Mutating a minibinder against a DUF4262 domain-containing protein

The starting design was a 66-residue minibinder that lay edge to edge with a strand of its target, a DUF4262 domain-containing protein from Sphingomonadaceae.

Target sequence: MRSMPVSALYTIGNARLGLPELLIIGNFAPPLMASVLNEVGRRMRQADQVPDRDIDIGGAFPIRPRLAGATSRSACTNQVGRFLGHEEYAVVQLLLPDPMGLYPGEAGCDPRYDVPRP

Starting binder sequence: MKPTEFRLRSRSGREVLAYARIEDGHLFIPIYFELYEDLKDSDEIRAERDELKDKVLDEILREFGV

Backbone model:
Amino acid sequence: MRSMPVSALYTIGNARLGLPELLIIGNFAPPLMASVLNEVGRRMRQADQVPDRDIDIGGAFPIRPRLAGATSRSACTNQVGRFLGHEEYAVVQLLLPDPMGLYPGEAGCDPRYDVPRP
Amino acid sequence: MKPTEFRLRSRSGREVLAYARIEDGHLFIPIYFELYEDLKDSDEIRAERDELKDKVLDEILREFGV
């Protein structure tokens, strides 16, 4: 199965507040991905709480947070460590589902939406 | 209130876009980048992209006096 090109967005700055940086990977329009990232980020900072449950921001399906592994820092978010001066931060990936509501890694998820989960 | 846009493009056509703003005295930098993954970007492509992201971060830090 052929992979699809994707874009990635992530934040720098939340770690200084003791919160994870957010990461979104997808084949969605960049303004859409940015709006999701910013809205979840705003809610996270207001609540001062790591997202750990599905988040309803008004779309057809909730946003699903996932604690990312160590690979996310080396593959996607290296600049966070440079900004902080250390590597002690977490990354939460925000998962968006396919049009049928199936998230990356679930059986039957449309390959175009089944993005990497580093 | 409005974020400042930073945009750099490499010779290979890779582009990094970032927005930086001060919120309650803290600098926030949502970074865009285009990631063309056939699930096996070469080490060279990854290094080029990381270099570009580093340059964007350096520009932001210089602009905001951090």

All structures and binding effects described here were predicted by computation, and none was measured in a laboratory.

The binder's third strand paired its I29, I31, F33 and L35 with target I12, Y10, A8 and V6 through backbone hydrogen bonds. Binder F28 rested against target G13, N14, L17 and R45, while binder E23 formed a salt bridge with that arginine. The binder's helix lay along target N78, Q79, R82 and F83. Each step below was compared with the parent, meaning the best design up to that point.

1. The mutation E37R had a positive predicted effect and gave a new parent. The glutamate, in a binder loop, had only grazed target S3 and P5. Arginine lay against target V6 and hydrogen-bonded to the backbone of target P111 and R112, while its own backbone bonded to target S3 and M4. Its long side chain, tipped with hydrogen-bond donors, probably suited the distant carbonyl oxygens.

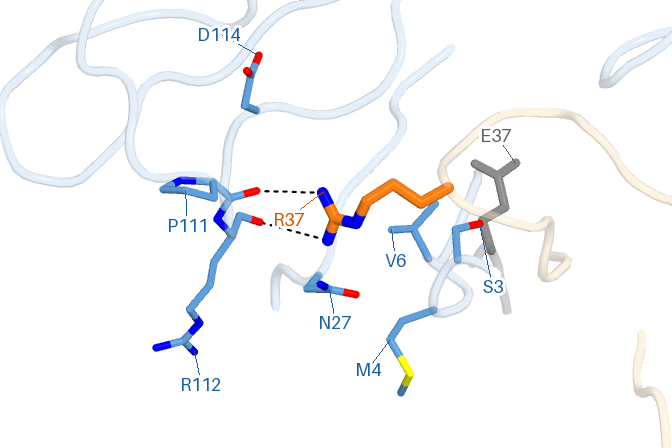
E37R near target S3, M4, V6, P111 and R112, with the old side chain gray, the new one orange and target residues blue. These views use one predicted model apiece and draw its polar contacts as dashes; a bond that most other predictions lack is treated as absent in the text.

2. Combining F28A, F33L and K53E was strongly negative in the prediction, and the parent stayed. The variant could not be placed reliably on the target. It had given up the F28 ring beside target L17, the F33 ring against target A8, Y10 and C76, and a lysine that donated a hydrogen bond to the target C76 backbone. Any of these losses could have mattered.

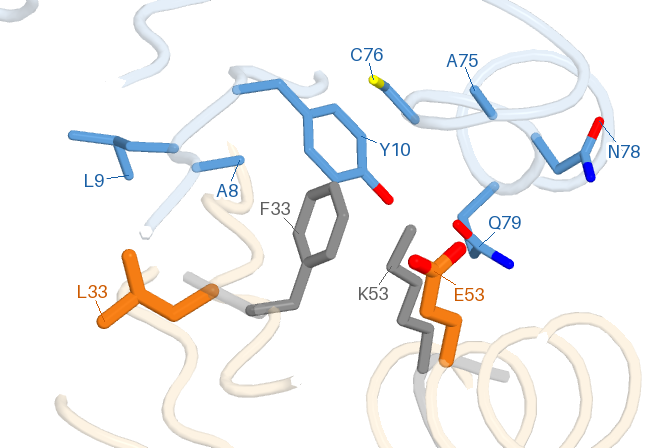
F33L and K53E laid onto the earlier design's pose, near target A8, Y10, C76 and Q79.

3. R21V, F28M and K53R together also had a large negative predicted effect and were dropped. In the binder's second strand, valine removed a positive charge near target R45 but made no lasting contact. Methionine kept F28's contacts with target G13 and R45 and lost N14 and L17. Binder R53 added hydrogen bonds to target Y10, N78 and Q79, yet extra bonds did not ensure a better design.

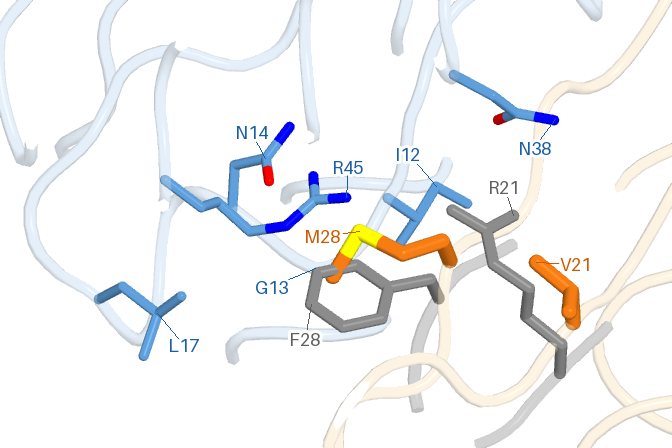
F28M and R21V with target G13, N14, L17, N38 and R45.

4. For E23W, L39M and D58Y, the predicted effect was negative, so the parent was retained. Tryptophan lay against target R45 and tyrosine only brushed target R82, where both acids had formed salt bridges. Methionine preserved the binder loop's contacts with target P116 and P118. The lost charge pairs were a plausible cause, although binder D50 gained a salt bridge to target R82.

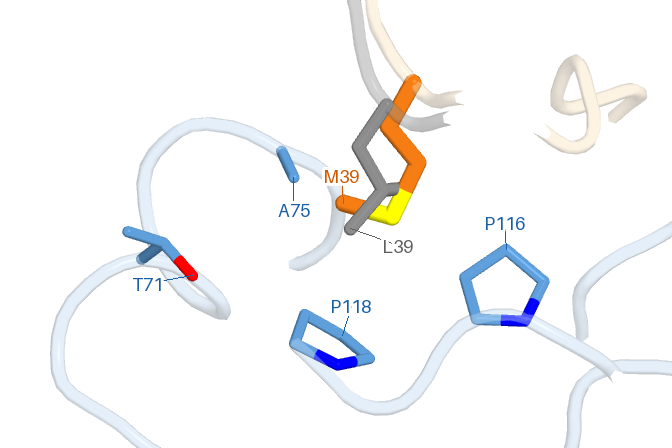
L39M beside target T71, A75, P116 and P118.

5. L35I alone was predicted to be neutral and was not adopted. Isoleucine kept the strand's backbone pairing and side-chain contact with target V6 and also reached target I25. This hydrophobic spot seemed to accept either isomer.

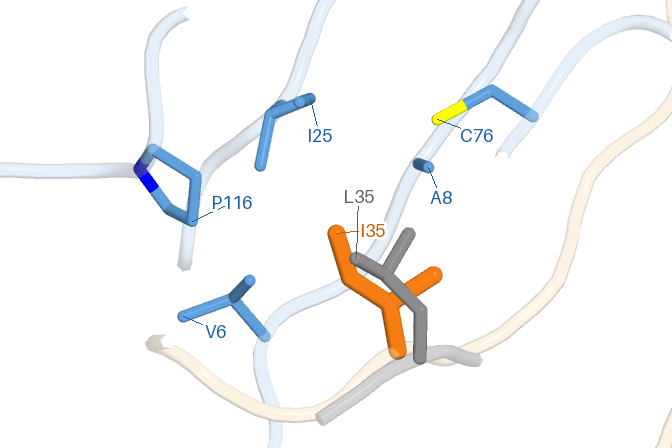
L35I among target V6, A8 and I25.

6. A strongly negative predicted effect followed I31T, Y32Q and L61H, which were discarded. No dependable binding arrangement emerged. In the parent, binder I31 had touched target Y10 and I12, binder Y32 had covered target L9 and P30, and binder L61 had met target F83. More polar side chains probably suited these largely nonpolar surfaces poorly, though their separate effects were unknown.

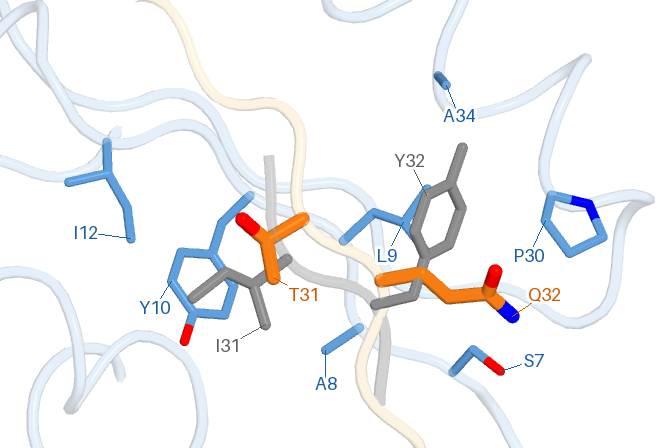
Y32Q and I31T with target L9, Y10, I12 and P30.

7. The single mutation F28E had a large negative predicted effect, leaving the parent in place. The ring had spanned target G13, N14, L17 and R45, whereas glutamate made only glancing contact with target I12 and N14. It formed no salt bridge with target R45, which suggested that this patch favored nonpolar cover over an opposite charge.

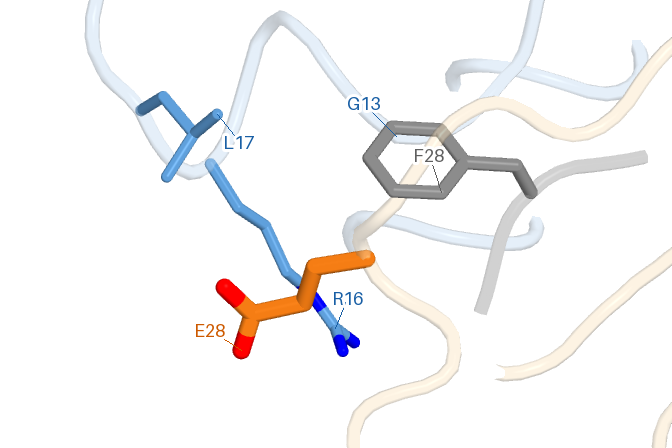
F28E near target G13, R16 and L17, with the old binder laid onto the new pose.

8. I31V, D50T and D58W were rejected, their joint predicted effect being strongly negative. Valine lost I31's backbone pairing with target Y10 and its contact with target I12. On the binder's helix, threonine gave up hydrogen bonds to target N78 and Q79, and tryptophan replaced the salt bridge to target R82 with no stable contact. Both strand and helix thus appeared to have loosened.

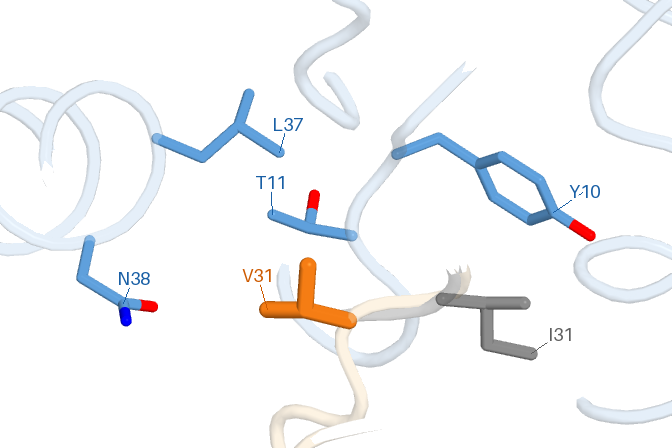
I31V near target Y10, T11, L37 and N38, with the old binder laid onto the new pose.

9. With P30I, E34L and K53A, the predicted effect was positive, and the variant became the parent. In the pairing strand, proline had scarcely met the target, but isoleucine settled against target L9 and L37. Isoleucine also favors strands and has the backbone NH that proline lacks. Binder L34 touched the target only lightly, and A53 still met target Q79 without lysine's hydrogen bond to target C76. P30I offered the clearest explanation, but was not tested alone.

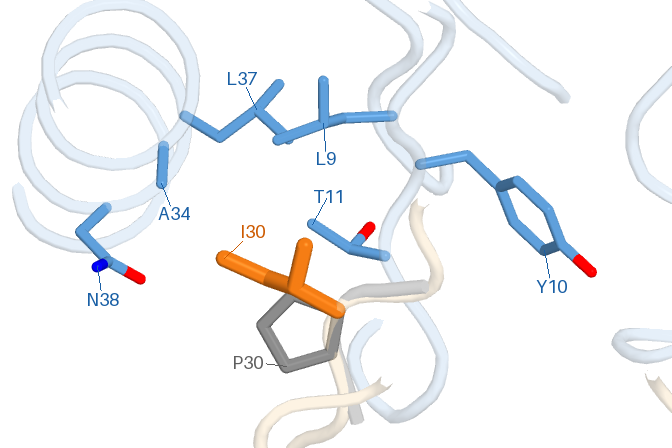
P30I with target L9, Y10, T11, A34, L37 and N38.

10. On its own, R21V had a negative predicted effect and was not kept. Removing the arginine should have relieved repulsion from target R45, but valine found no consistent partner, and binder D50 lost its hydrogen bond to target N78. The local contacts did not explain the outcome well, and the nearby like charge proved a poor guide.

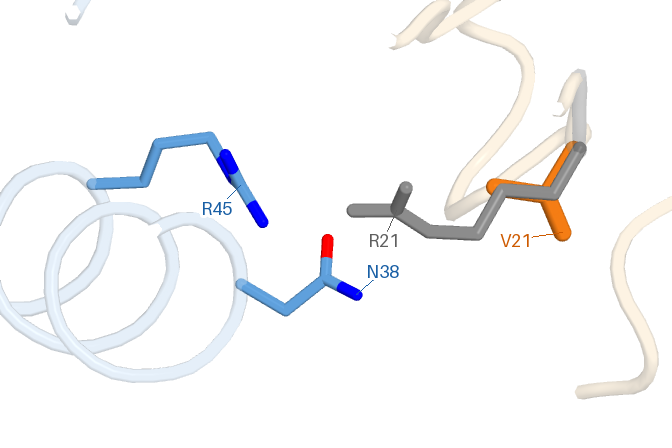
R21V near target N38 and R45.

11. L35I returned alongside Y36D and D50N, for a positive predicted effect and a new parent. Binder I35 added target A8 to its contacts with V6 and I25. In the adjoining loop, aspartate lost tyrosine's contact with target P5, while binder N50 kept the hydrogen bond to target N78. Elsewhere, binder Y32 bonded to target S7 and binder R37 regained target V6 and P111. Since L35I had been neutral in an earlier parent, the benefit may have come from the other mutations or the combination.

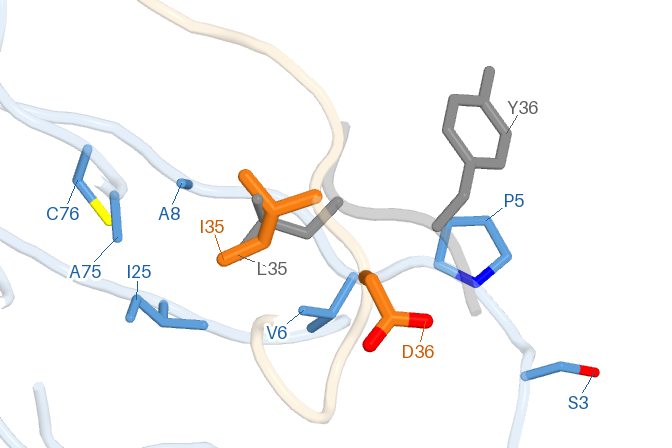
L35I and Y36D with target S3, P5, V6, A8 and I25.

12. The prediction for R21F, L39I and L57A was strongly negative, and the parent stood. Phenylalanine could not make the hydrogen bond that binder R21 had with target N38 in this parent. Alanine shortened a helix side chain that had spanned target Q79, R82 and F83, and it no longer reached Q79. These losses may have outweighed the new contacts of binder I39 with target A75 and C76.

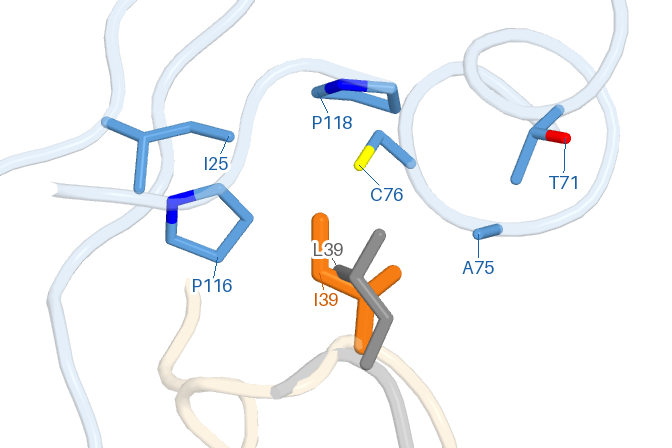
L39I among target A75, C76, P116 and P118.

13. Y32L, L34Y and L57M likewise had a large negative predicted effect and were set aside. Binder L32 still covered target S7, L9 and P30 but lacked the hydroxyl to bond with S7, and binder Y34 only skimmed the target strand. Methionine traded contact with target R82 for I12. Binder F33 also lost side-chain contact with target A8 and C76, hinting at a shifted strand.

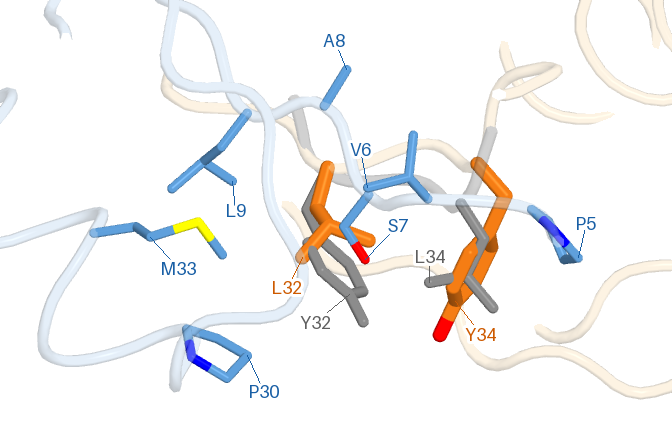
Y32L and L34Y with target P5, V6, S7, L9 and P30.

14. E5I left the prediction essentially unchanged, so the parent remained. Neither side chain at this position in the binder's first strand engaged the target consistently, which probably explained the indifference.

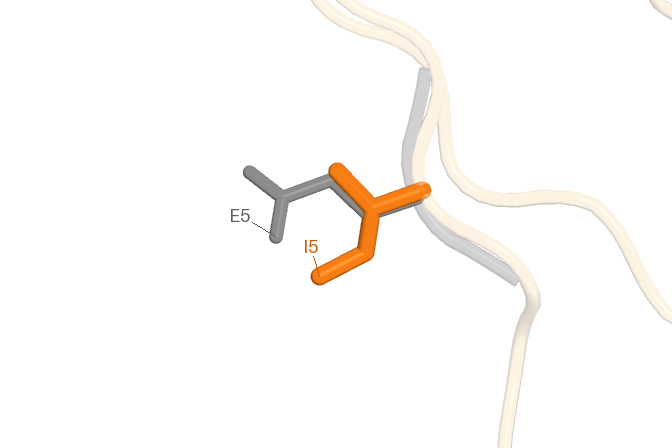
E5I, with no target residue close enough to be drawn.

15. Together, F28R, F33W and N50P had a strongly negative predicted effect and were abandoned. The complex could not be modelled with confidence, so explanations were tentative. Arginine put a positive charge near target R45, tryptophan may have crowded target A8, Y10 and C76, and proline removed the hydrogen bond to target N78 while possibly distorting the binder's helix.

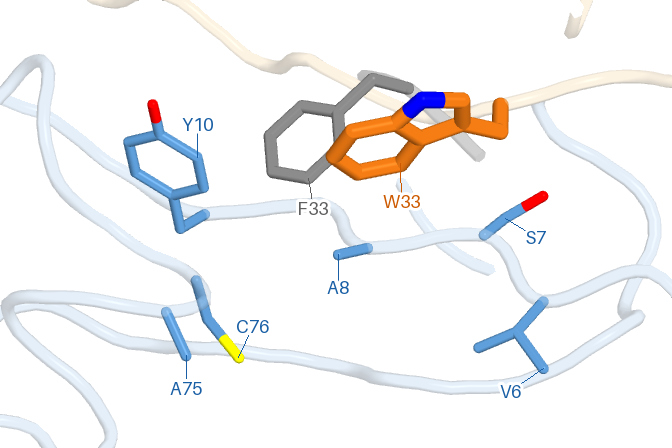
F33W near target A8, Y10, A75 and C76.

16. The predicted effect of H26E was neutral, and the parent was kept. Histidine, at the start of the pairing strand, had leaned on target L17, while glutamate had no regular partner. That peripheral contact apparently contributed little.

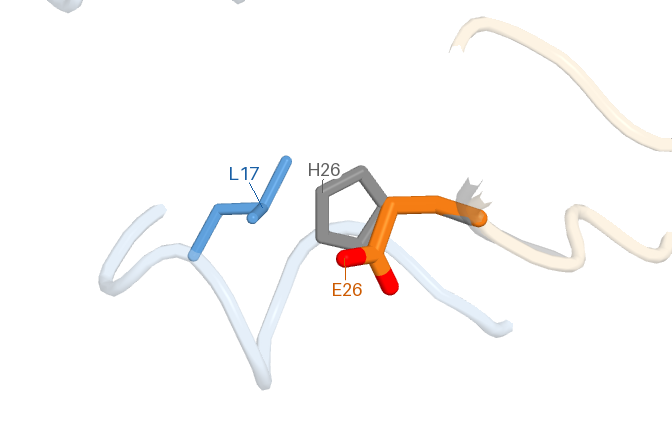
H26E beside target L17.

17. L27Y, F28M and Y32N produced no clear predicted change and were not carried forward. Binder Y27 made firm contact with target F83, which leucine had only brushed. Of their predecessors' contacts, binder M28 retained only target R45 and binder N32 only target L9. The new ring may have offset those losses. Either way, neither original aromatic residue was indispensable in this combination.

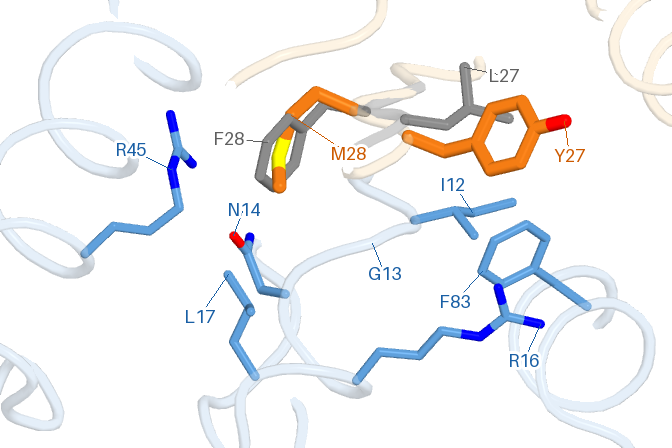
F28M and L27Y with target G13, N14, L17, R45 and F83.

18. R21Q, R37D and D54N had a negative predicted effect, and the parent was retained. Glutamine lost R21's hydrogen bond to target N38. Aspartate met target S3 and M4 but no longer reached the backbone of P111 and R112, consistent with step 1. Asparagine still bonded to target Q79 but, being uncharged, gave up the salt bridge with target R82.

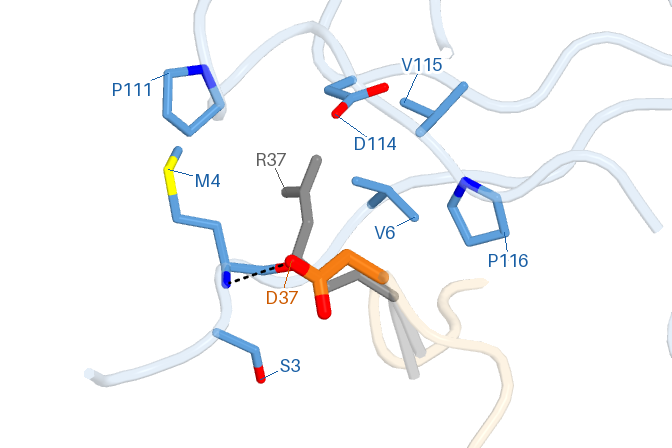
R37D with target S3, M4, V6, P111 and D114.

The best design overall came from step 11 and carried P30I, E34L, L35I, Y36D, E37R, D50N and K53A. Its predicted effect relative to the start was strongly positive, and its interface was modelled with confidence.

Final binder sequence: MKPTEFRLRSRSGREVLAYARIEDGHLFIIIYFLIDRDLKDSDEIRAERNELADKVLDEILREFGV

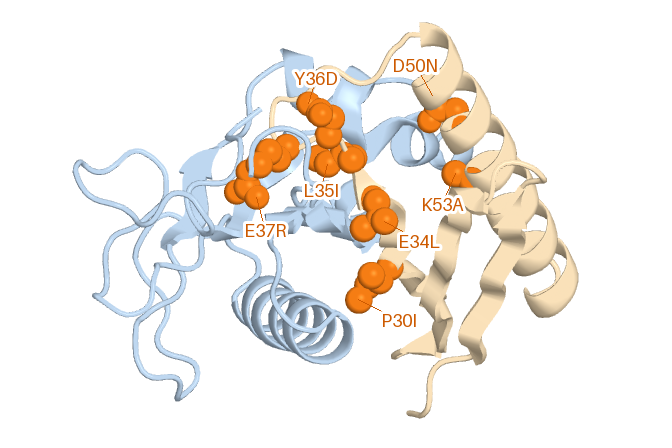
The final complex, with the target pale blue, the binder pale orange and side chains that differ from the start as orange spheres.

Overall, the predictions favored a binder strand paired with target V6, A8, Y10 and I12, with hydrophobic side chains at binder positions 29, 31, 33 and 35. On the strand's other face, the best design used I30 against target L9, A34 and L37, and F28 over the patch around target L17. Arginine was preferred at binder position 37, where it reached the target backbone, and at position 21, despite nearby target R45.

The favored helix offered hydrogen-bonding side chains at 50 and 54 to target N78 and Q79, acids at 54 and 58 to target R82, and leucines at 57 and 61 to target F83, with alanine sufficient at 53. Support for these choices came from combined mutations and was less direct. The predictions argued against a charge at binder position 28, smaller or polar residues at 31, and giving up the salt bridges to target R45 and R82.